The surface that the binder covered on this bacterial TfoX/Sxy family protein was made mostly of β-strands and their neighbouring loops, with a short helical stretch at one edge. The binder was a helical minibinder of 64 residues.

Target sequence: MPHSRELAQRIAALVDGQDGVTQKHMFGGVAFLLRGNMFCGVTNNQLMVRVGPDAYEAALRRPHTTEMTFTGRPLRGFVYVNPAGFRTAPSLASWVRRAMAFVETLPPKRKRRAKPQPAKRQPTQPRSTKSTRRSGATSR

Starting binder: MDYRELVKEAMKQFPDDLAKLSEEERKEFFKALEAVLREKEGSENLNSVLFEAMVYFFEEMEEQ

A model of the two together, with the target as the first chain:
């Protein structure tokens, strides 16, 4: 959909140079993530915005905004915005800023360094760095 | 739209996207897709349903 590509390009321009922002292009849409946390996306010329649970009801009261429902799992904190709600550059920037501000409160996900480490060095240290020598000292 | 037909159409239109998923991830993605389809039943755009299932899958996978 050409309008969806244009919207994705507008968002990309707004976040250009922002450290930690990535895109995933799947199923004809684009998801934008900040340090692994999805904050907005584009599908069918609609803008999906993650505003978070605290801002969710206020966001739904804005014009051209609808609920994103999902059976079995809460996706509260996500809304859809139709084209009239992001028509101008300031209106789109406002939505993108709200979304990024929310996901900056979340712990990072799926960073390049963290992804290849199934057992992180921090709280799982008793497993590999000292277990061979110290565990053998107890009984035997 | 029938769940089986949706899966067939997704594999036909987006084989590379599905190939990015491991076998285990693909099972979880299709579970999420089935849940989305049950909620939306019969009136949804294929791309929207698949995109929403992807969103759910990636958020769910990171929450454990």
């Amino acid at each position: 959909m050409p309008h969806s590509r244009e919207l994705a390009q507008r968002i990309a321009a707004l976040v250009d140079g922002q450290d930690g922002v990535t895109q995933k292009h799947m199923f004809g849409g684009v998801a934008f993530l900040l340090r692994g946390n999805m904050f907005c996306g584009v599908t069918n010329n609609q803008l999906m915005v993650r505003v978070g649970p605290d801002a969710y009801e206020a966001a739904l009261r804005r014009p051209h905004t609808t609920e994103m429902t999902f059976t079995g799992r809460p996706l509260r904190g996500f809304v859809y915005v139709n084209p009239a709600g992001f028509r101008t550059a300031p209106s789109l920037a406002s939505w993108v800023r709200r979304a990024m501000a929310f996901v900056e409160t979340l712990p990072p996900k799926r960073k390049r360094r963290a992804k290849p480490q199934p057992a992180k060095r921090q709280p799982t240290q008793p497993r590999s760095t000292k277990s061979t020598r110290r565990s053998g000292a107890t009984s035997r | 739209m029938d769940y089986r037909e949706l899966v067939k159409e997704a594999m036909k239109q987006f084989p590379d996207d599905l190939a990015k998923l491991s076998e285990e991830e693909r099972k979880e993605f299709f579970k999420a897709l089935e849940a989305v389809l049950r909620e939306k039943e019969g009136s949804e755009n294929l791309n929207s349903v698949l995109f929403e299932a992807m969103v759910y899958f990636f958020e769910e996978m990171e929450e454990q």

Every target–binder complex here was modelled, so the structures and binding outcomes are predictions rather than measurements. The starting design, which served as the first running best, could not be placed on the target with confidence.

## Round 1: E59G and E62N

E59G and E62N left predicted binding essentially unchanged. Both removed a negative charge from the binder's helix 4, but the placement was uncertain before and after, so there were no reliable contacts to compare. The starting design remained the running best.

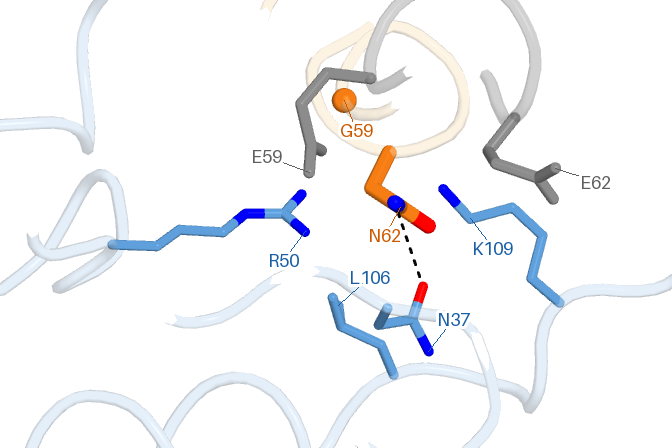
E59G and E62N near target N37, R50, L106 and K109, with the old binder laid onto the new pose; old side chains are gray, new ones orange and target residues blue. In every panel, a dashed line is a polar contact in that particular model; the text follows the consensus of the predictions, so the two can differ.

## Round 2: A32L and E52D

With A32L and E52D, the design ranked higher. It also settled into a defined position on the target. Binder L32, in helix 3, lay against target F70, while binder D52, in helix 4, touched target M68 and Y80 and formed a hydrogen bond with Y80.

Leucine offers an aromatic ring more nonpolar surface than alanine does, and aspartate holds a hydrogen-bond acceptor close to the helix. Either could have helped, and both were carried forward.

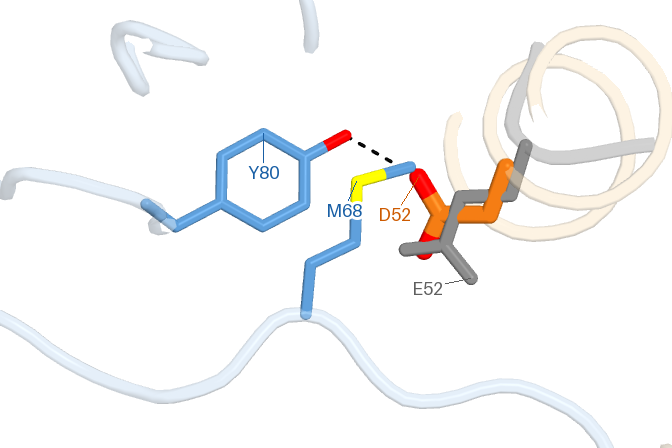
E52D beside target M68 and Y80.

## Round 3: E39S and D52I

E39S plus D52I was predicted to impair binding, and the placement became uncertain again. Binder E39, in helix 3, had touched target T71 and G72 and hydrogen-bonded to the G72 backbone, which a short serine might not reach. Isoleucine at binder position 52 could not replace the side-chain hydrogen bond to target Y80. Either loss may have mattered, and neither mutation was kept.

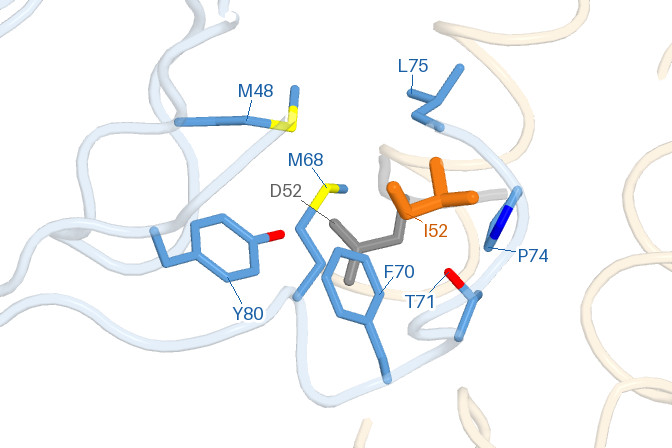
D52I among target M48, M68, F70, T71, P74, L75 and Y80.

## Round 4: F51L and E62K

The variant carrying F51L and E62K ranked lower. Binder F51, in helix 4, had covered target M26, G29, V30, V42 and T43, and binder E62 had rested against target K109. Leucine probably filled that patch less well than a flat ring, and the new lysine may have been repelled by K109. The variant had no reliable placement to check this against, and it was dropped.

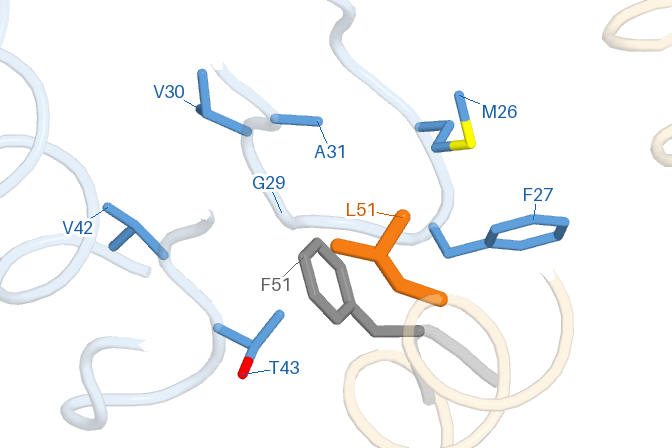
F51L with target M26, F27, G29, V30, A31, V42 and T43.

## Round 5: K20E and M54V

K20E and M54V were predicted to boost binding greatly. Position 20, in the binder's helix 2, stayed peripheral: the lysine had grazed target H25, and the glutamate grazed target R113. In helix 4, V54 touched target M26 and F27, just as the methionine had.

The larger change was in how the binder sat. Its D17 and L18 let go of target F27, and helix 1 moved in, with L6 against that ring and Q13 touching target M26 and hydrogen-bonding to the F27 backbone. The compact valine may have allowed this fit, or the charge reversal may have suited the target's basic edge. The pair became the new running best.

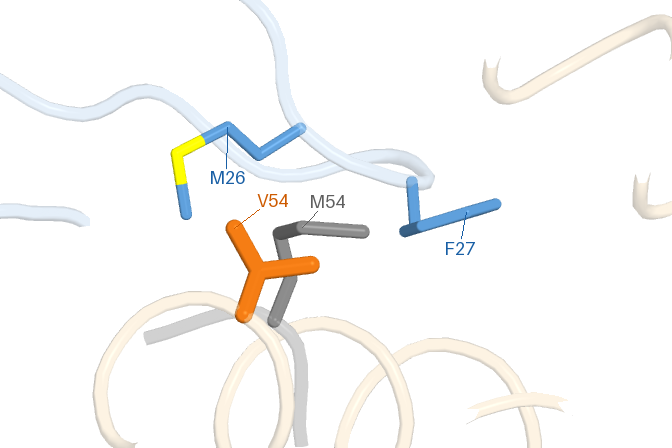
M54V next to target M26 and F27.

## Round 6: D52E and F58G

Combining D52E with F58G sent the design far lower in the ranking. The immediate contacts did not explain this: binder E52 kept aspartate's contacts with target M68 and Y80, hydrogen bond included, and binder G58 kept the backbone hydrogen bond to target K109.

The binder did move, however, and its Q13 and F14 lost contacts at target M26 and F27. Glycine may have weakened helix 4, or the longer acid may have nudged the binder aside. Both mutations were discarded.

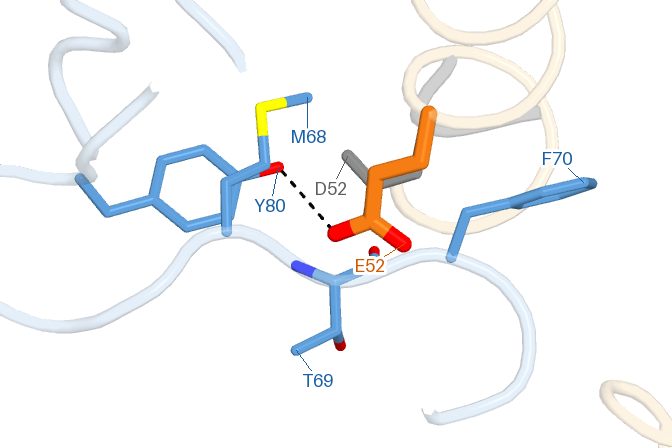
D52E alongside target M68, T69, F70 and Y80.

## Round 7: F51W and E60Y

F51W and E60Y were predicted to diminish binding sharply. Binder W51 still touched target M26, G29 and T43, but traded V42 and M48 for V30, A31 and G41. Binder E60, in helix 4, had only brushed target L75, R76 and F78, and the tyrosine found no consistent partner.

The bulkier indole may have forced the repositioning that followed, in which binder L6 and L33 left target F27 and binder Q13 left target M26. The running best stood.

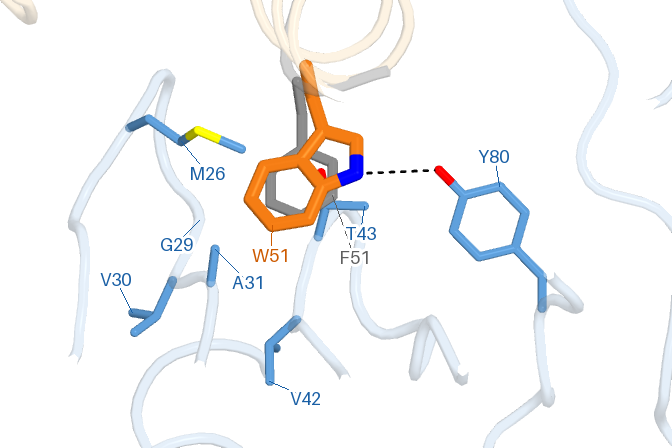
F51W among target M26, G29, V30, A31, V42, T43 and Y80.

## Round 8: L32I and E59A

The design with L32I and E59A ranked much lower. Binder I32 still met target F70. Binder E59, though, had touched target M38 and F78 and formed salt bridges with R50 and K109, and alanine retained only the F78 contact.

Glutamate suited that spot because it could lay its carbon stem on nonpolar residues while its tip reached two positive charges. Losing this was the likelier cause, although the binder also shifted and helix 1 lost contacts at target M26 and F27. Neither mutation was retained.

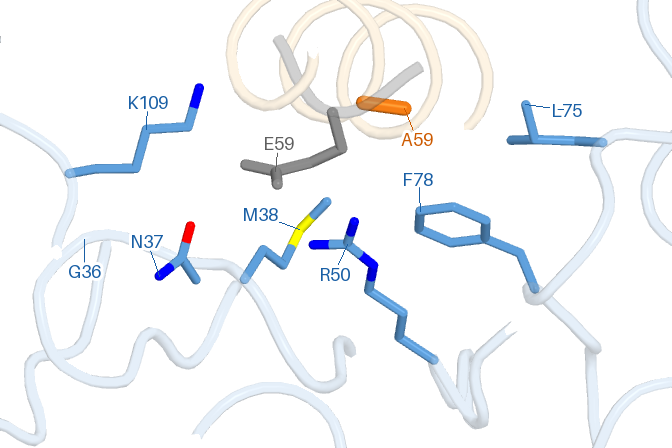
E59A with target G36, N37, M38, R50, L75, F78 and K109.

## Round 9: Q13K and F14Y

Predicted binding was diminished by Q13K and F14Y. Lysine at binder position 13 made no lasting contact, giving up glutamine's hold on target M26 and the F27 backbone. In the adjoining binder loop, F14 had touched target K24, M26 and F27, whereas tyrosine touched F27 and G28.

Binder D17 gained backbone hydrogen bonds but lost its salt bridge to target K24, and binder L6 and L33 came off target F27. The new contacts apparently did not compensate, and the variant was set aside.

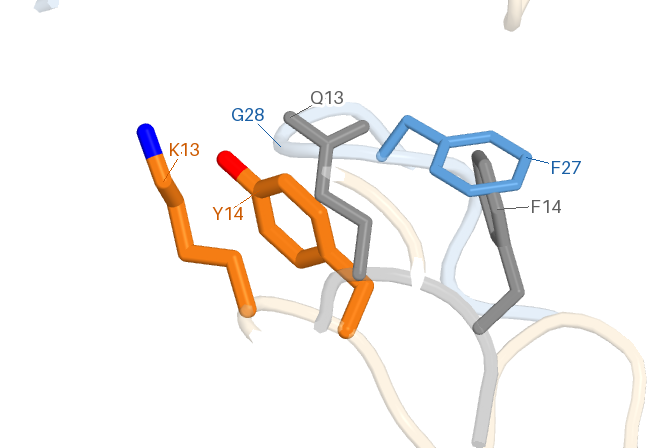
Q13K and F14Y near target F27 and G28, with the old binder laid onto the new pose.

## Round 10: F51L and F58Q

F51L, this time with F58Q, was predicted to impair binding severely. The binder no longer had a dependable position. Its F51 had covered target M26, G29, V42, T43 and M48, and this second loss with leucine suggested that the ring mattered. Binder F58 had bonded to target K109 only through its backbone, so its side chain may have been supporting the binder's own fold. The running best was unchanged.

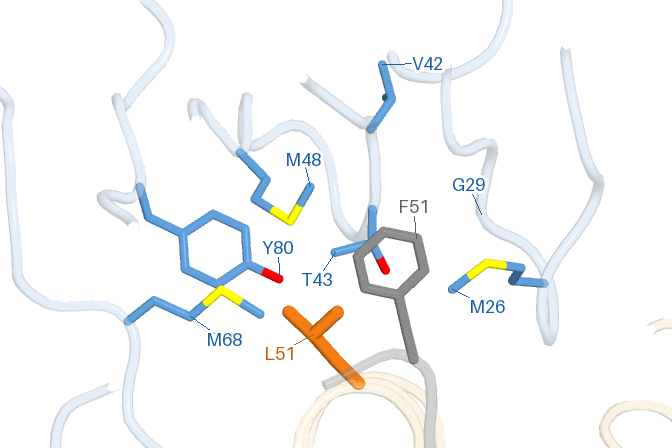
F51L with target M26, G29, V42, T43, M48, M68 and Y80, the variant laid onto the earlier design's pose.

## Round 11: Q13R and E60D

Q13R and E60D together ranked far lower. Binder D60 gained salt bridges to target K109, R112 and R113, but arginine at position 13, like lysine before it, found no stable partner. The binder changed position, its L6 leaving target F27 and its F14 leaving target K24 and M26. New charge pairs on an exposed edge seemingly could not make up for that lost packing, and the pair was dropped.

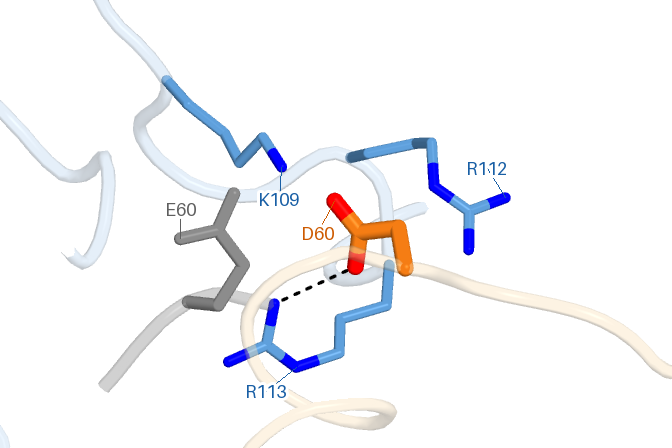
E60D near target K109, R112 and R113, with the old binder laid onto the new pose.

## Round 12: N47Q and L50V

A large drop in predicted binding came with N47Q and L50V. Both helix 4 positions still touched target F27, and the glutamine also reached G28. Elsewhere, binder L33 lost target F27, binder F14 lost target K24 and binder V55 lost target M48. Lengthening one side chain and shortening its neighbour may have distorted the fit around the ring. Neither change was kept.

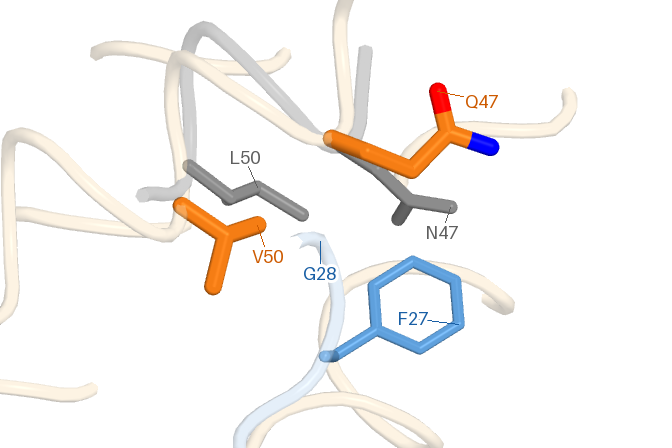
N47Q and L50V beside target F27 and G28.

## Round 13: L32F and E62D

L32F with E62D was predicted to diminish binding substantially. The local contacts gave little warning: binder F32 stayed against target F70, and binder D62 formed a salt bridge with target K109 where the glutamate had been free.

However, binder L6 and L33 lost target F27, and binder Q13 lost target M26. As with isoleucine, a differently shaped residue at position 32 may have disturbed packing farther away. The running best held.

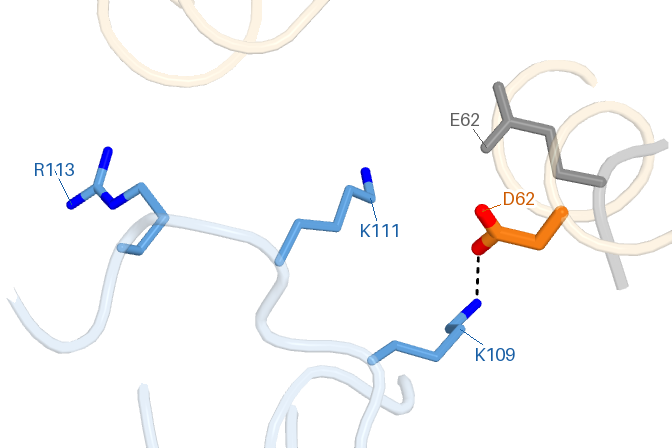
E62D near target K109, K111 and R113.

## Round 14: E62A and E63D

After E62A and E63D, the design ranked much lower. Its placement also became unreliable. Binder E62 had lacked a regular partner, while binder E63, near the end of helix 4, had lain against target K109 and formed a salt bridge with it. The variant removed one negative charge and shortened the reach of another beside a basic region, but the contacts could not show which mattered. It was not carried forward.

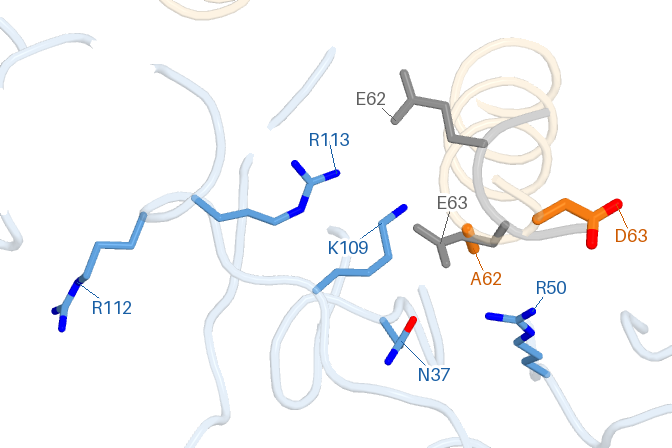
E62A and E63D with target N37, R50, K109, R112 and R113.

## Round 15: E9L and F51Y

E9L and F51Y were predicted to impair binding heavily, leaving the binder's position in doubt. Binder E9, in helix 1, had only skimmed target F27. At position 51, tyrosine added a hydroxyl that may have been hard to accommodate in the largely nonpolar patch around target M26, V42 and M48. Every replacement for binder F51 had now lost ground, though always alongside a second mutation. The variant was discarded.

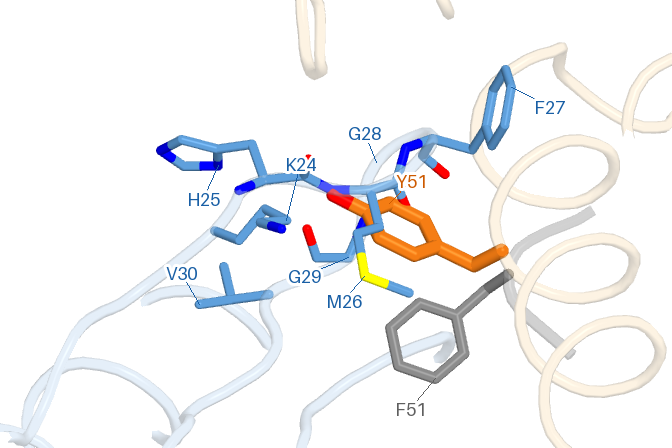
F51Y with target K24, H25, M26, F27, G28, G29 and V30, the variant laid onto the earlier design's pose.

## Round 16: A10Q and E59R

The pairing of A10Q and E59R ranked lower. Binder Q10, in helix 1, made fuller contact with target F27 than alanine had. Binder R59 kept target F78 but, like alanine in round 8, lost M38 and the salt bridges to R50 and K109.

Binder E62 picked up a salt bridge to target R50, which may have softened the loss, while binder Q13 and F14 lost contacts with target M26 and F27, respectively. Neither mutation was adopted.

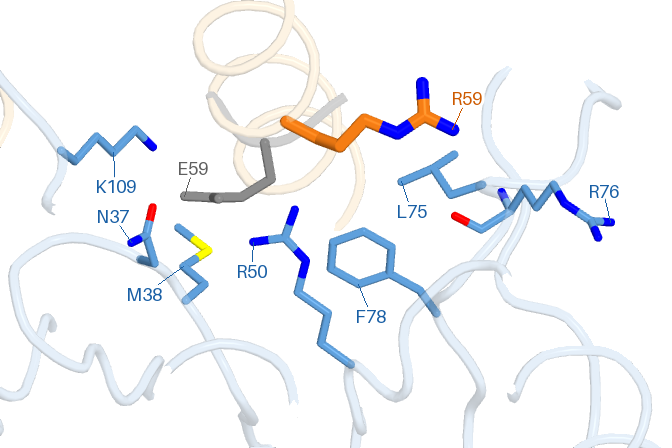
E59R among target N37, M38, R50, L75, R76, F78 and K109.

## Round 17: E9Q and E63D

E9Q and E63D were predicted to improve binding. Binder Q9 now rested against target F27, plausibly because a neutral amide sits more easily beside an aromatic ring than a carboxylate does. Binder D63 kept the salt bridge to target K109, though with less packing against it.

E63D had also appeared in round 14, so its effect may depend on the accompanying mutation, and neither change was tested alone. Both were kept in the new running best.

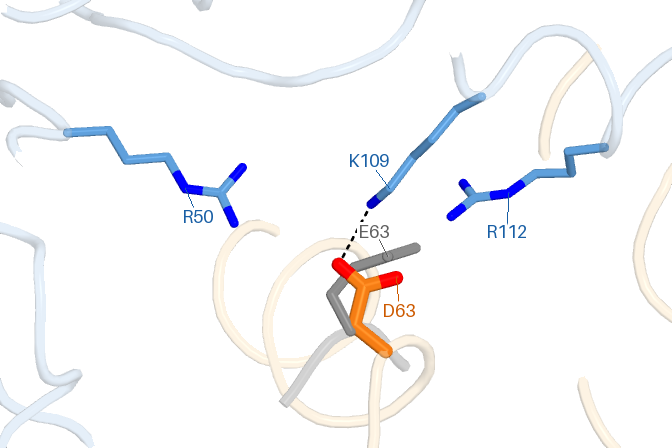
E63D near target R50, K109 and R112.

## What the predictions favor

The best design overall came from round 17 and carried E9Q, K20E, A32L, E52D, M54V and E63D. It ranked far higher than the start and had a confidently modelled interface.

Final binder: MDYRELVKQAMKQFPDDLAELSEEERKEFFKLLEAVLREKEGSENLNSVLFDAVVYFFEEMEDQ

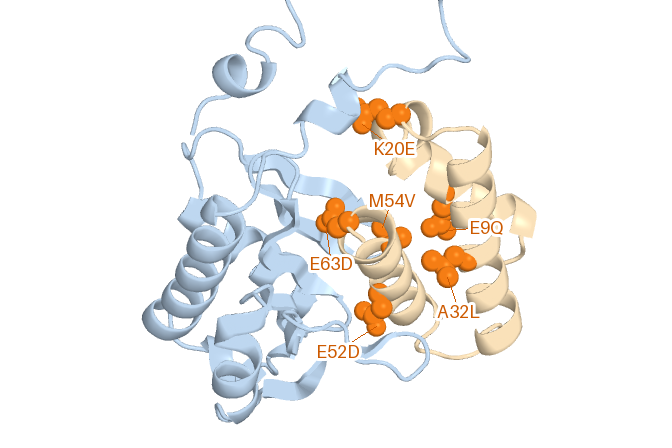
The whole final complex, with the target pale blue, the binder pale orange and the side chains that differ from the start as orange spheres.

The predictions favored close, mostly uncharged packing around target M26 and F27, supplied by binder L6, Q9, Q13, F14, L33, N47, L50 and V54. Glutamine at 13 added a hydrogen bond to the target backbone, and binder D17 paired with target K24 nearby.

Along helix 4, they favored phenylalanine at 51 over target G29, V42, T43 and M48, and aspartate at 52 to bond with target Y80. Binder V55 met target M38, M48, M68 and F78, while binder L32, V36, A53 and Y56 surrounded target F70. The basic edge was best matched by acids, with binder E59 bridging target R50 and K109 and binder D63 also pairing with K109.

Since mutations came in pairs, the cautions are inferences. The predictions argued against replacing binder F51 or F58, putting a positive charge at 13, removing the acid at 52 or 59, altering E62, and reshaping L32 or the N47 and L50 pair. Above all, they disfavored gaining a peripheral salt bridge at the expense of the packing around target M26 and F27.